The target is ribonuclease P protein component 4 from Halobacteria, a subunit of the enzyme that trims the 5′ ends of precursor tRNAs.

Target sequence: MSVAAERIERLHELARAAASDSDDERAREYVRLARRVAERNRLRLPRTFRRFTCDRCDRYLRPGTNARVRLQDGHVVITCDCGSHARYPYDNGAGDTEDEGSADENESETADRSRS

The binder is a nanobody with this starting sequence: QVQLVESGGGMVQPGGSLRLSCAASGFTFSKYNMHWVRRAPGKGPEWVSTIFSDGNEQYYADSVKGRFTISRDNAKNTLYLQMNSLKPEDTALYYCAKDGLSPDDPPGGFDYWGQGTQVTVSS

In silico complex, binder last:
Amino acid sequence: MSVAAERIERLHELARAAASDSDDERAREYVRLARRVAERNRLRLPRTFRRFTCDRCDRYLRPGTNARVRLQDGHVVITCDCGSHARYPYDNGAGDTEDEGSADENESETADRSRS
Amino acid sequence: QVQLVESGGGMVQPGGSLRLSCAASGFTFSKYNMHWVRRAPGKGPEWVSTIFSDGNEQYYADSVKGRFTISRDNAKNTLYLQMNSLKPEDTALYYCAKDGLSPDDPPGGFDYWGQGTQVTVSS
């Protein structure tokens, strides 16, 4: 493991610990630092770290507190309090194909209208 | 190789309680966050609760907050769901689900599910 990768792993542990103490701002700073280390070293954050970070506001996600979880159309949908969404597919062994069916959470996402 | 076996379901009257268990094997249980998911008749799956790998954080869907309690015993490789004040709308097949994320896993939400245990709430 490279020095940069070890730093990123340590920052993940620190972000989680800060979030567990309800110190969301410190957790966010650790997320930001981890992203800078990764960018400088041409690395990506590990998937486990990315799962619990908001791409928009850098918050460390705490489902049920600062993020909500829904299962929709074969995906786990995590919504940050800032409004950002992340989607992760799931498979419960049925092998079902999901088409875009009803999509309740999409009805207002792109509604930015001019008032002329 | 991964196995999740739910138990503890049954029939209960409204206002009653049940405790579900999920026995896990085939992976390092203490490394993964775990979830409860339920599927009501004729409906898609609904996330119920999540507990972190070390048991220190628990999260709940709004529909069950204050009534359900998730817990785990990493020494026994067992996940639990205590369900109190049960309502008819809690009737569902309840699944234990393993989170798919570790440093080595492919991207996914819930990668392994048990066969489920039936909870029926009716008078």

The site is an arginine-rich surface of helices, strands and loops. With residues numbered sequentially along each chain, the binder's CDR2 loop meets target Arg16, Phe52, Arg62 and Pro63. Its CDR3 loop lies against target Arg47, Thr48 and Arg51, and its framework covers target Val69 and Leu71. All structures and binding outcomes here come from computation rather than experiment.

## Trial 1: D99H

With D99H, the binder is expected to bind less tightly than the starting design. Asp99, in CDR3, forms a salt bridge with target Arg51. Histidine cannot supply that negative charge, which may explain the drop, although the variant has no reliable pose to inspect.

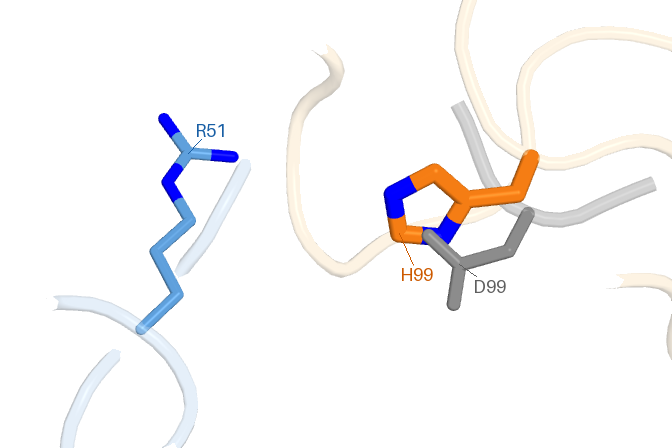
D99H beside target Arg51, with the old side chain in gray, the new one in orange and the target's residues in blue. These views use one predicted model apiece and draw its polar contacts as dashes; only those that persist from model to model count as bonds in the text.

## Trial 2: N33D

Predicted affinity with N33D is severely compromised. Asn33, in CDR1, only grazes target Phe52, and the variant cannot be placed with confidence. A charge may be costly beside an aromatic ring, but so light a contact does not explain so large a loss.

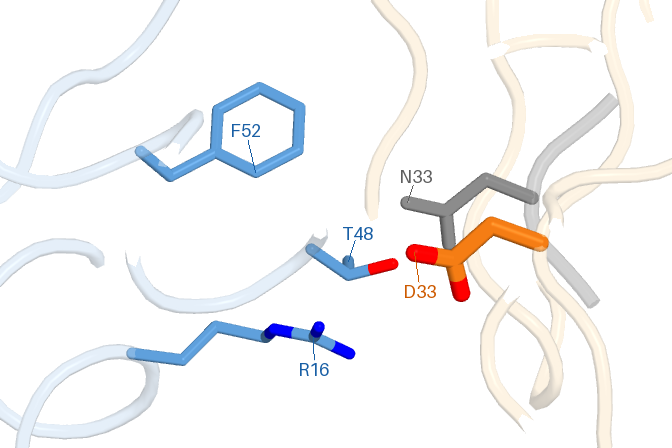
N33D with target Arg16, Thr48 and Phe52.

## Trial 3: P107L

The P107L variant is modelled as about as good a binder as the starting design. Pro107, in CDR3, rests against target Arg47, whereas leucine finds no lasting contact. Binder Pro106 takes over that packing and binder Phe110 gains a backbone hydrogen bond with target Asp91, which may compensate. Proline is retained.

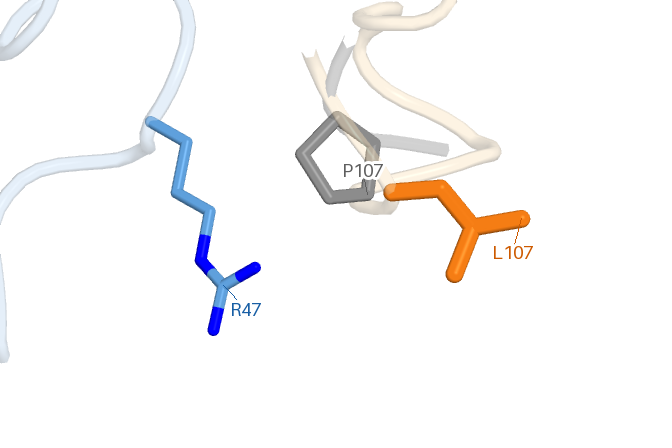
P107L with target Arg47.

## Trial 4: D99I

The computed effect of D99I is to reduce binding. Nonpolar isoleucine cannot reproduce the salt bridge from binder Asp99 to target Arg51, and the pose is again uncertain. Together with the histidine result, this suggests that the position needs its negative charge.

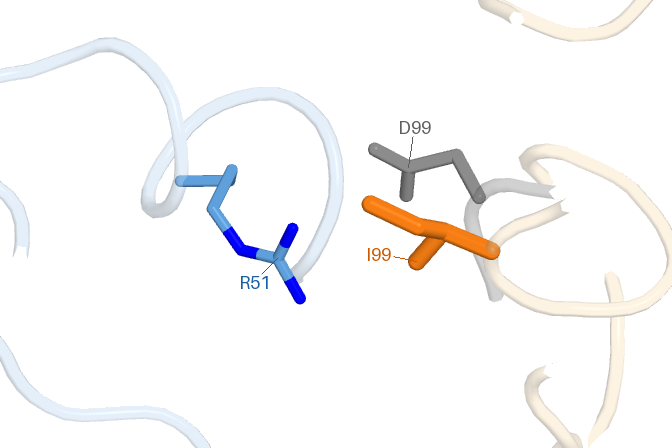
D99I laid onto the earlier design's pose, with target Arg51.

## Trial 5: Y59R

With Y59R, binding is expected to be far weaker. Tyr59, in CDR2, lies against target Arg62 and Pro63, and no dependable pose emerges with arginine. Losing the ring and bringing a positive charge near another are both plausible costs. The starting design remains the best so far.

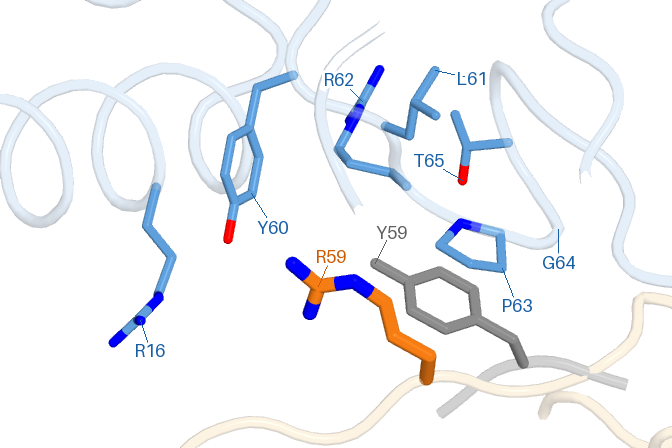
Y59R with target Arg16 and the loop from Tyr60 to Thr65.

## Trial 6: D105S

Predicted affinity with D105S is improved. Both aspartate and serine at this CDR3 position only brush target Arg47, so the local contacts do not explain the gain. The pose shifts, however, and binder framework residue Trp47 now packs against target Gly64, suggesting an indirect benefit. This becomes the best design so far.

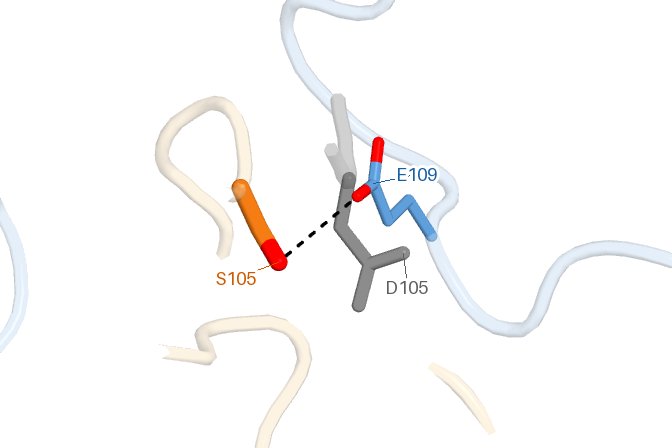
D105S with target Glu109, the old binder laid onto the new pose.

## Trial 7: S53Y

The S53Y variant is modelled as a far better binder than the best design so far. Ser53, in CDR2, has no stable contact, while tyrosine packs against target Arg16 and hydrogen-bonds to it. A long aromatic side chain with a polar tip can do both, which probably helps here. Hydrogen bonds also appear from the binder's Asn56 backbone to target Ser20 and from binder Glu57 to target Tyr60. D105S+S53Y is carried forward.

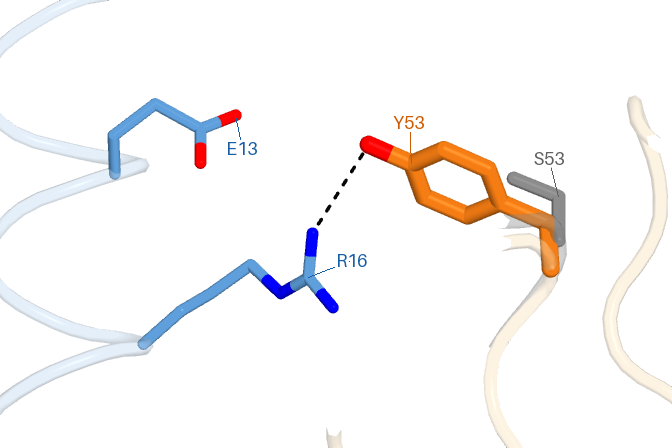
S53Y with target Glu13 and Arg16.

## Trial 8: L101D

The computed effect of L101D is to reduce binding sharply. Leu101, in CDR3, nestles against target Arg47, Thr48 and Arg51. Aspartate instead hydrogen-bonds to Thr48 and to the backbone of Arg47 and Thr48. Binder Tyr59 and Phe110 gain some packing, but the recently added contacts of Trp47, Asn56 and Glu57 disappear. Polar bonds seem a poor substitute for leucine's nonpolar fit, even among arginines.

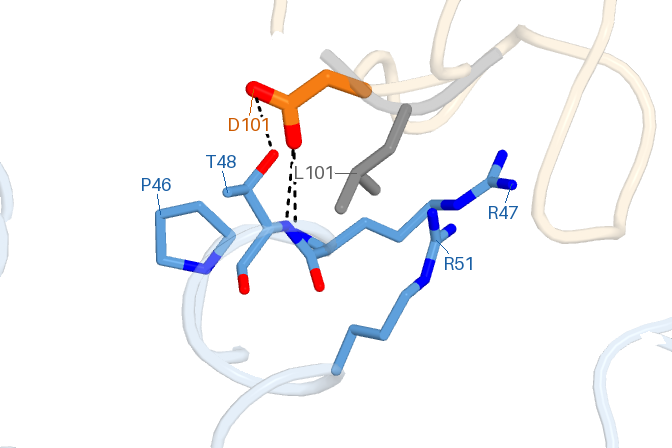
L101D with target Pro46, Arg47, Thr48 and Arg51.

## Trial 9: F52D

With F52D, the binder is expected to bind far less tightly. Its Phe52, in CDR2, packs against target Arg16 and the target's own Phe52. Aspartate stays against Arg16 and adds a salt bridge, but gives up the aromatic contact. The pose shifts, binder Tyr53 and Glu57 lose their bonds to Arg16, and binder Asn56 loses its bond to target Ser20. The ring probably helps position the whole loop.

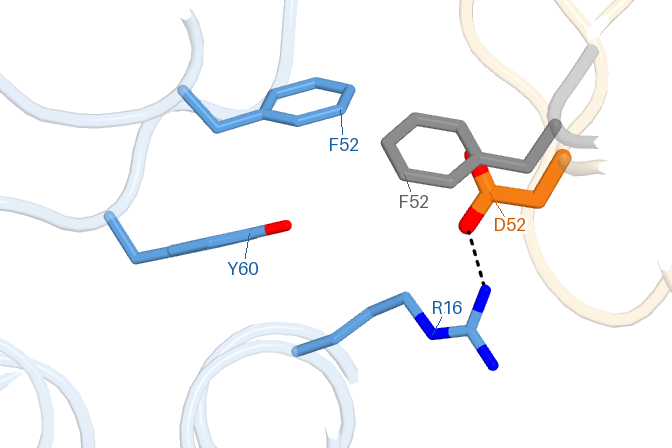
Binder F52D with target Arg16, Phe52 and Tyr60.

## Trial 10: Y59F

Predicted affinity with Y59F is greatly compromised. Phenylalanine keeps tyrosine's packing against target Arg62 and Pro63 and also reaches target Phe52, yet binder Tyr53, Asn56 and Glu57 lose hydrogen bonds. The missing hydroxyl has no evident partner on the target, so its role may be indirect. With arginine also faring poorly, both ring and hydroxyl appear to matter.

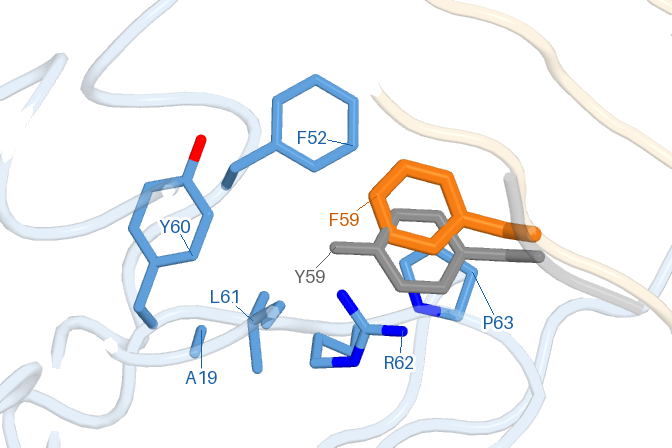
Y59F with target Phe52, Tyr60, Arg62 and Pro63.

## Trial 11: S105W

The S105W variant is modelled as a worse binder than the best design so far. In that design, the backbone of binder Ser105 hydrogen-bonds to target Arg47. Tryptophan makes no persistent contact, and binder Pro103 comes away from target Thr48. The bulky ring may disturb CDR3 while offering nothing in return.

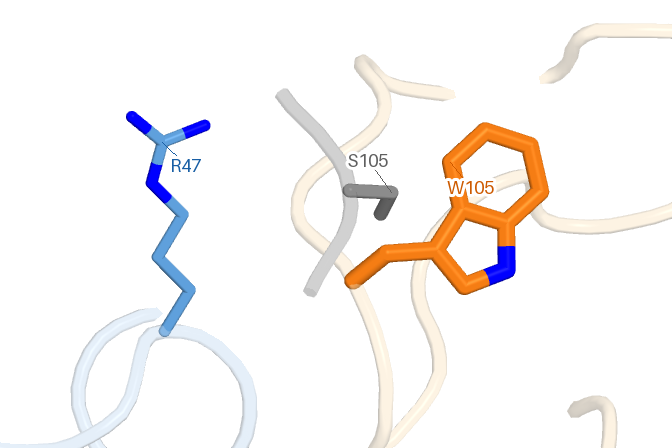
S105W with target Arg47.

## Trial 12: E57M

The computed effect of E57M is a large reduction in binding. Glu57, in CDR2, lies against target Arg16, forms a salt bridge with it and hydrogen-bonds to target Tyr60. Methionine offers only packing, against target Arg16, Ala19 and Ser20. The pose shifts, and binder Asn56 and Pro103 lose their respective contacts with target Ser20 and Thr48. The missing charge is a likely cause.

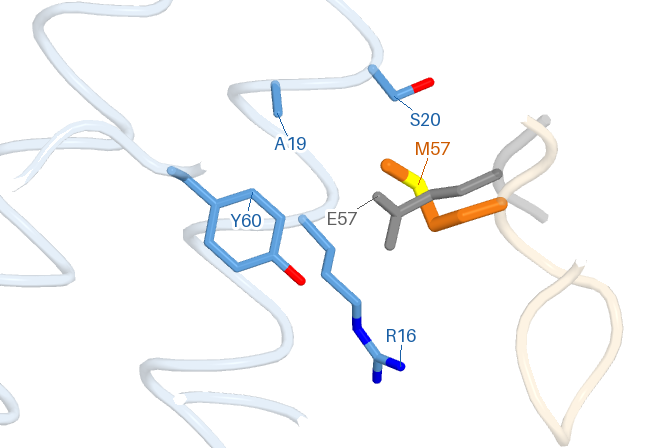
E57M with target Arg16, Ala19, Ser20 and Tyr60.

## Trial 13: E57W

With E57W, binding is expected to be much weaker. Tryptophan spreads over target Arg16, Ala19, Ser20 and Arg62, but makes none of glutamate's polar bonds, and the same binder Asn56 and Pro103 contacts vanish. Covering more surface apparently cannot make up for the salt bridge.

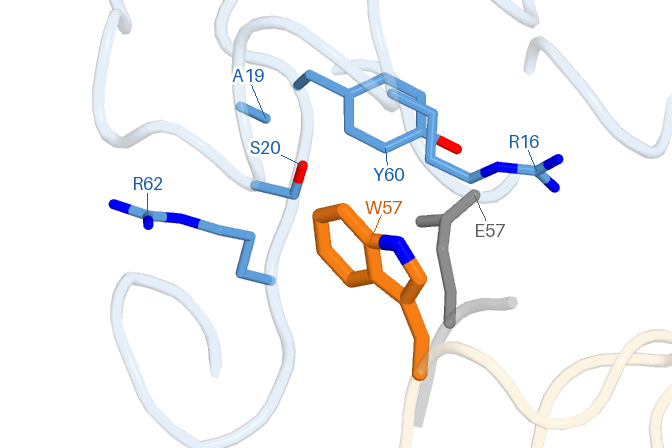
E57W with target Arg16, Ala19, Ser20, Tyr60 and Arg62.

## Trial 14: L101F

Predicted affinity with L101F is heavily compromised. Phenylalanine keeps leucine's contact with target Arg47 and Thr48 but not with Arg51, and binder Asn56, Glu57 and Pro103 also lose contacts. Taken with the aspartate result, this suggests that the position needs leucine's shape as well as its nonpolar character.

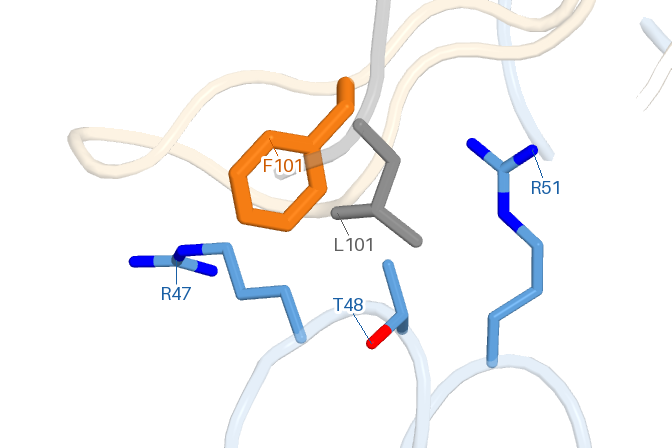
L101F with target Arg47, Thr48 and Arg51.

## Trial 15: E57D

The E57D variant is modelled as a better binder than the best design so far. Aspartate preserves the salt bridge with target Arg16 and hydrogen-bonds to target Ser20 instead of Tyr60. The binder's Asn56 and Pro103 contacts are lost here too, so their loss alone is unlikely to explain the methionine and tryptophan results. Negative charge seems to be the distinction, with the shorter acid fitting better. E57D is carried forward.

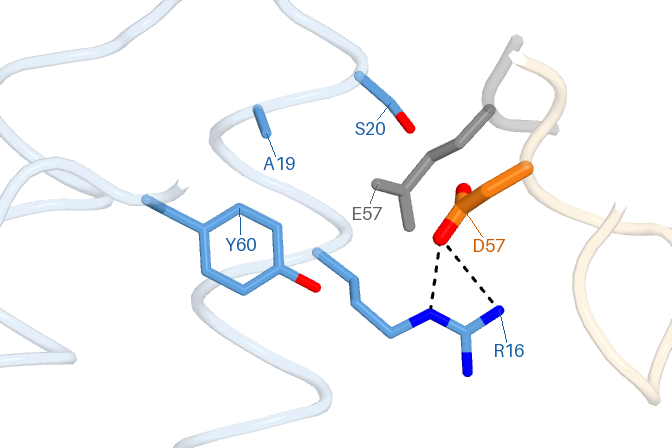
E57D with target Arg16, Ala19, Ser20 and Tyr60.

## Trial 16: P106V

P106V does essentially nothing to computed binding. Pro106, in CDR3, makes only glancing contact with target Arg47, and valine has no consistent partner, so little appears to be at stake. Proline stays.

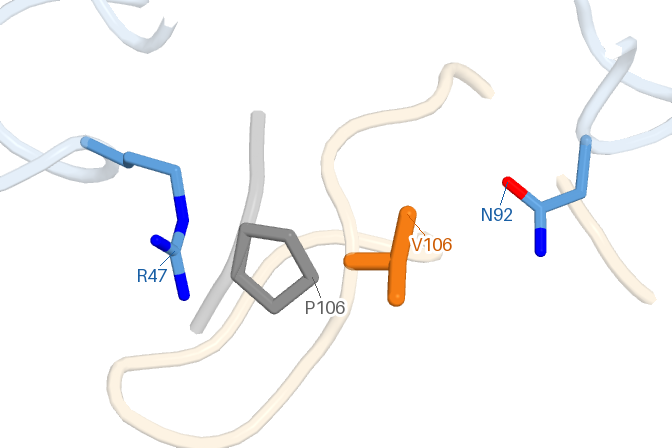
P106V with target Arg47 and Asn92.

## The resulting design and its interface

The best design overall is S53Y+E57D+D105S. It is predicted to bind far better than the starting design, and its interface is modelled with confidence.

Final sequence: QVQLVESGGGMVQPGGSLRLSCAASGFTFSKYNMHWVRRAPGKGPEWVSTIFYDGNDQYYADSVKGRFTISRDNAKNTLYLQMNSLKPEDTALYYCAKDGLSPDSPPGGFDYWGQGTQVTVSS

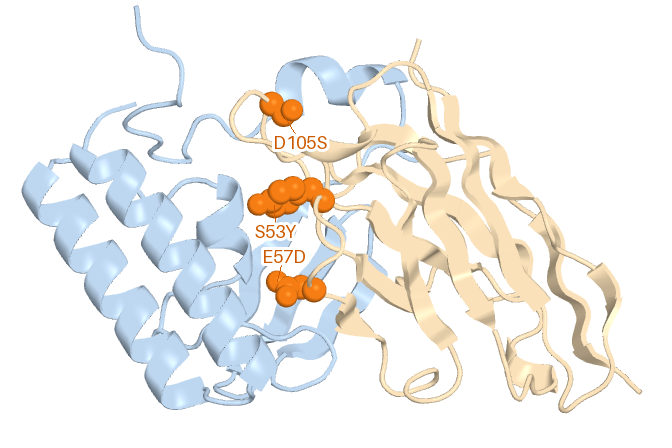
The whole final complex, with the target in pale blue, the binder in pale orange and the side chains that differ from the start as orange spheres.

In CDR2, the predictions favor surrounding target Arg16 with acids and aromatic rings: binder Asp54 and Asp57 for salt bridges, Tyr53 for a hydrogen bond and Phe52 for packing. They also favor tyrosine at binder position 59, against target Arg62 and Pro63.

In CDR3, they favor an acid at position 99 facing target Arg51, leucine at 101 against the same helix, and a small, neutral serine at 105. Positions 106 and 107 tolerate the nonpolar replacements tried. Binder Val37, Pro45, Trp47 and Phe110 cover the target's nonpolar Val69, Leu71 and Val76, while binder Asp62, Lys65, Gly108, Gly109 and Trp113 add further contacts, though no trial tests these positions.

The predictions argue against removing the binder's charge at 57 or 99, introducing aspartate at 33, 52 or 101, placing bulky rings at 101 or 105, and exchanging Tyr59 even for phenylalanine. On this arginine-rich surface, they favor acids that pair with an arginine while leaving the neighbouring nonpolar packing intact.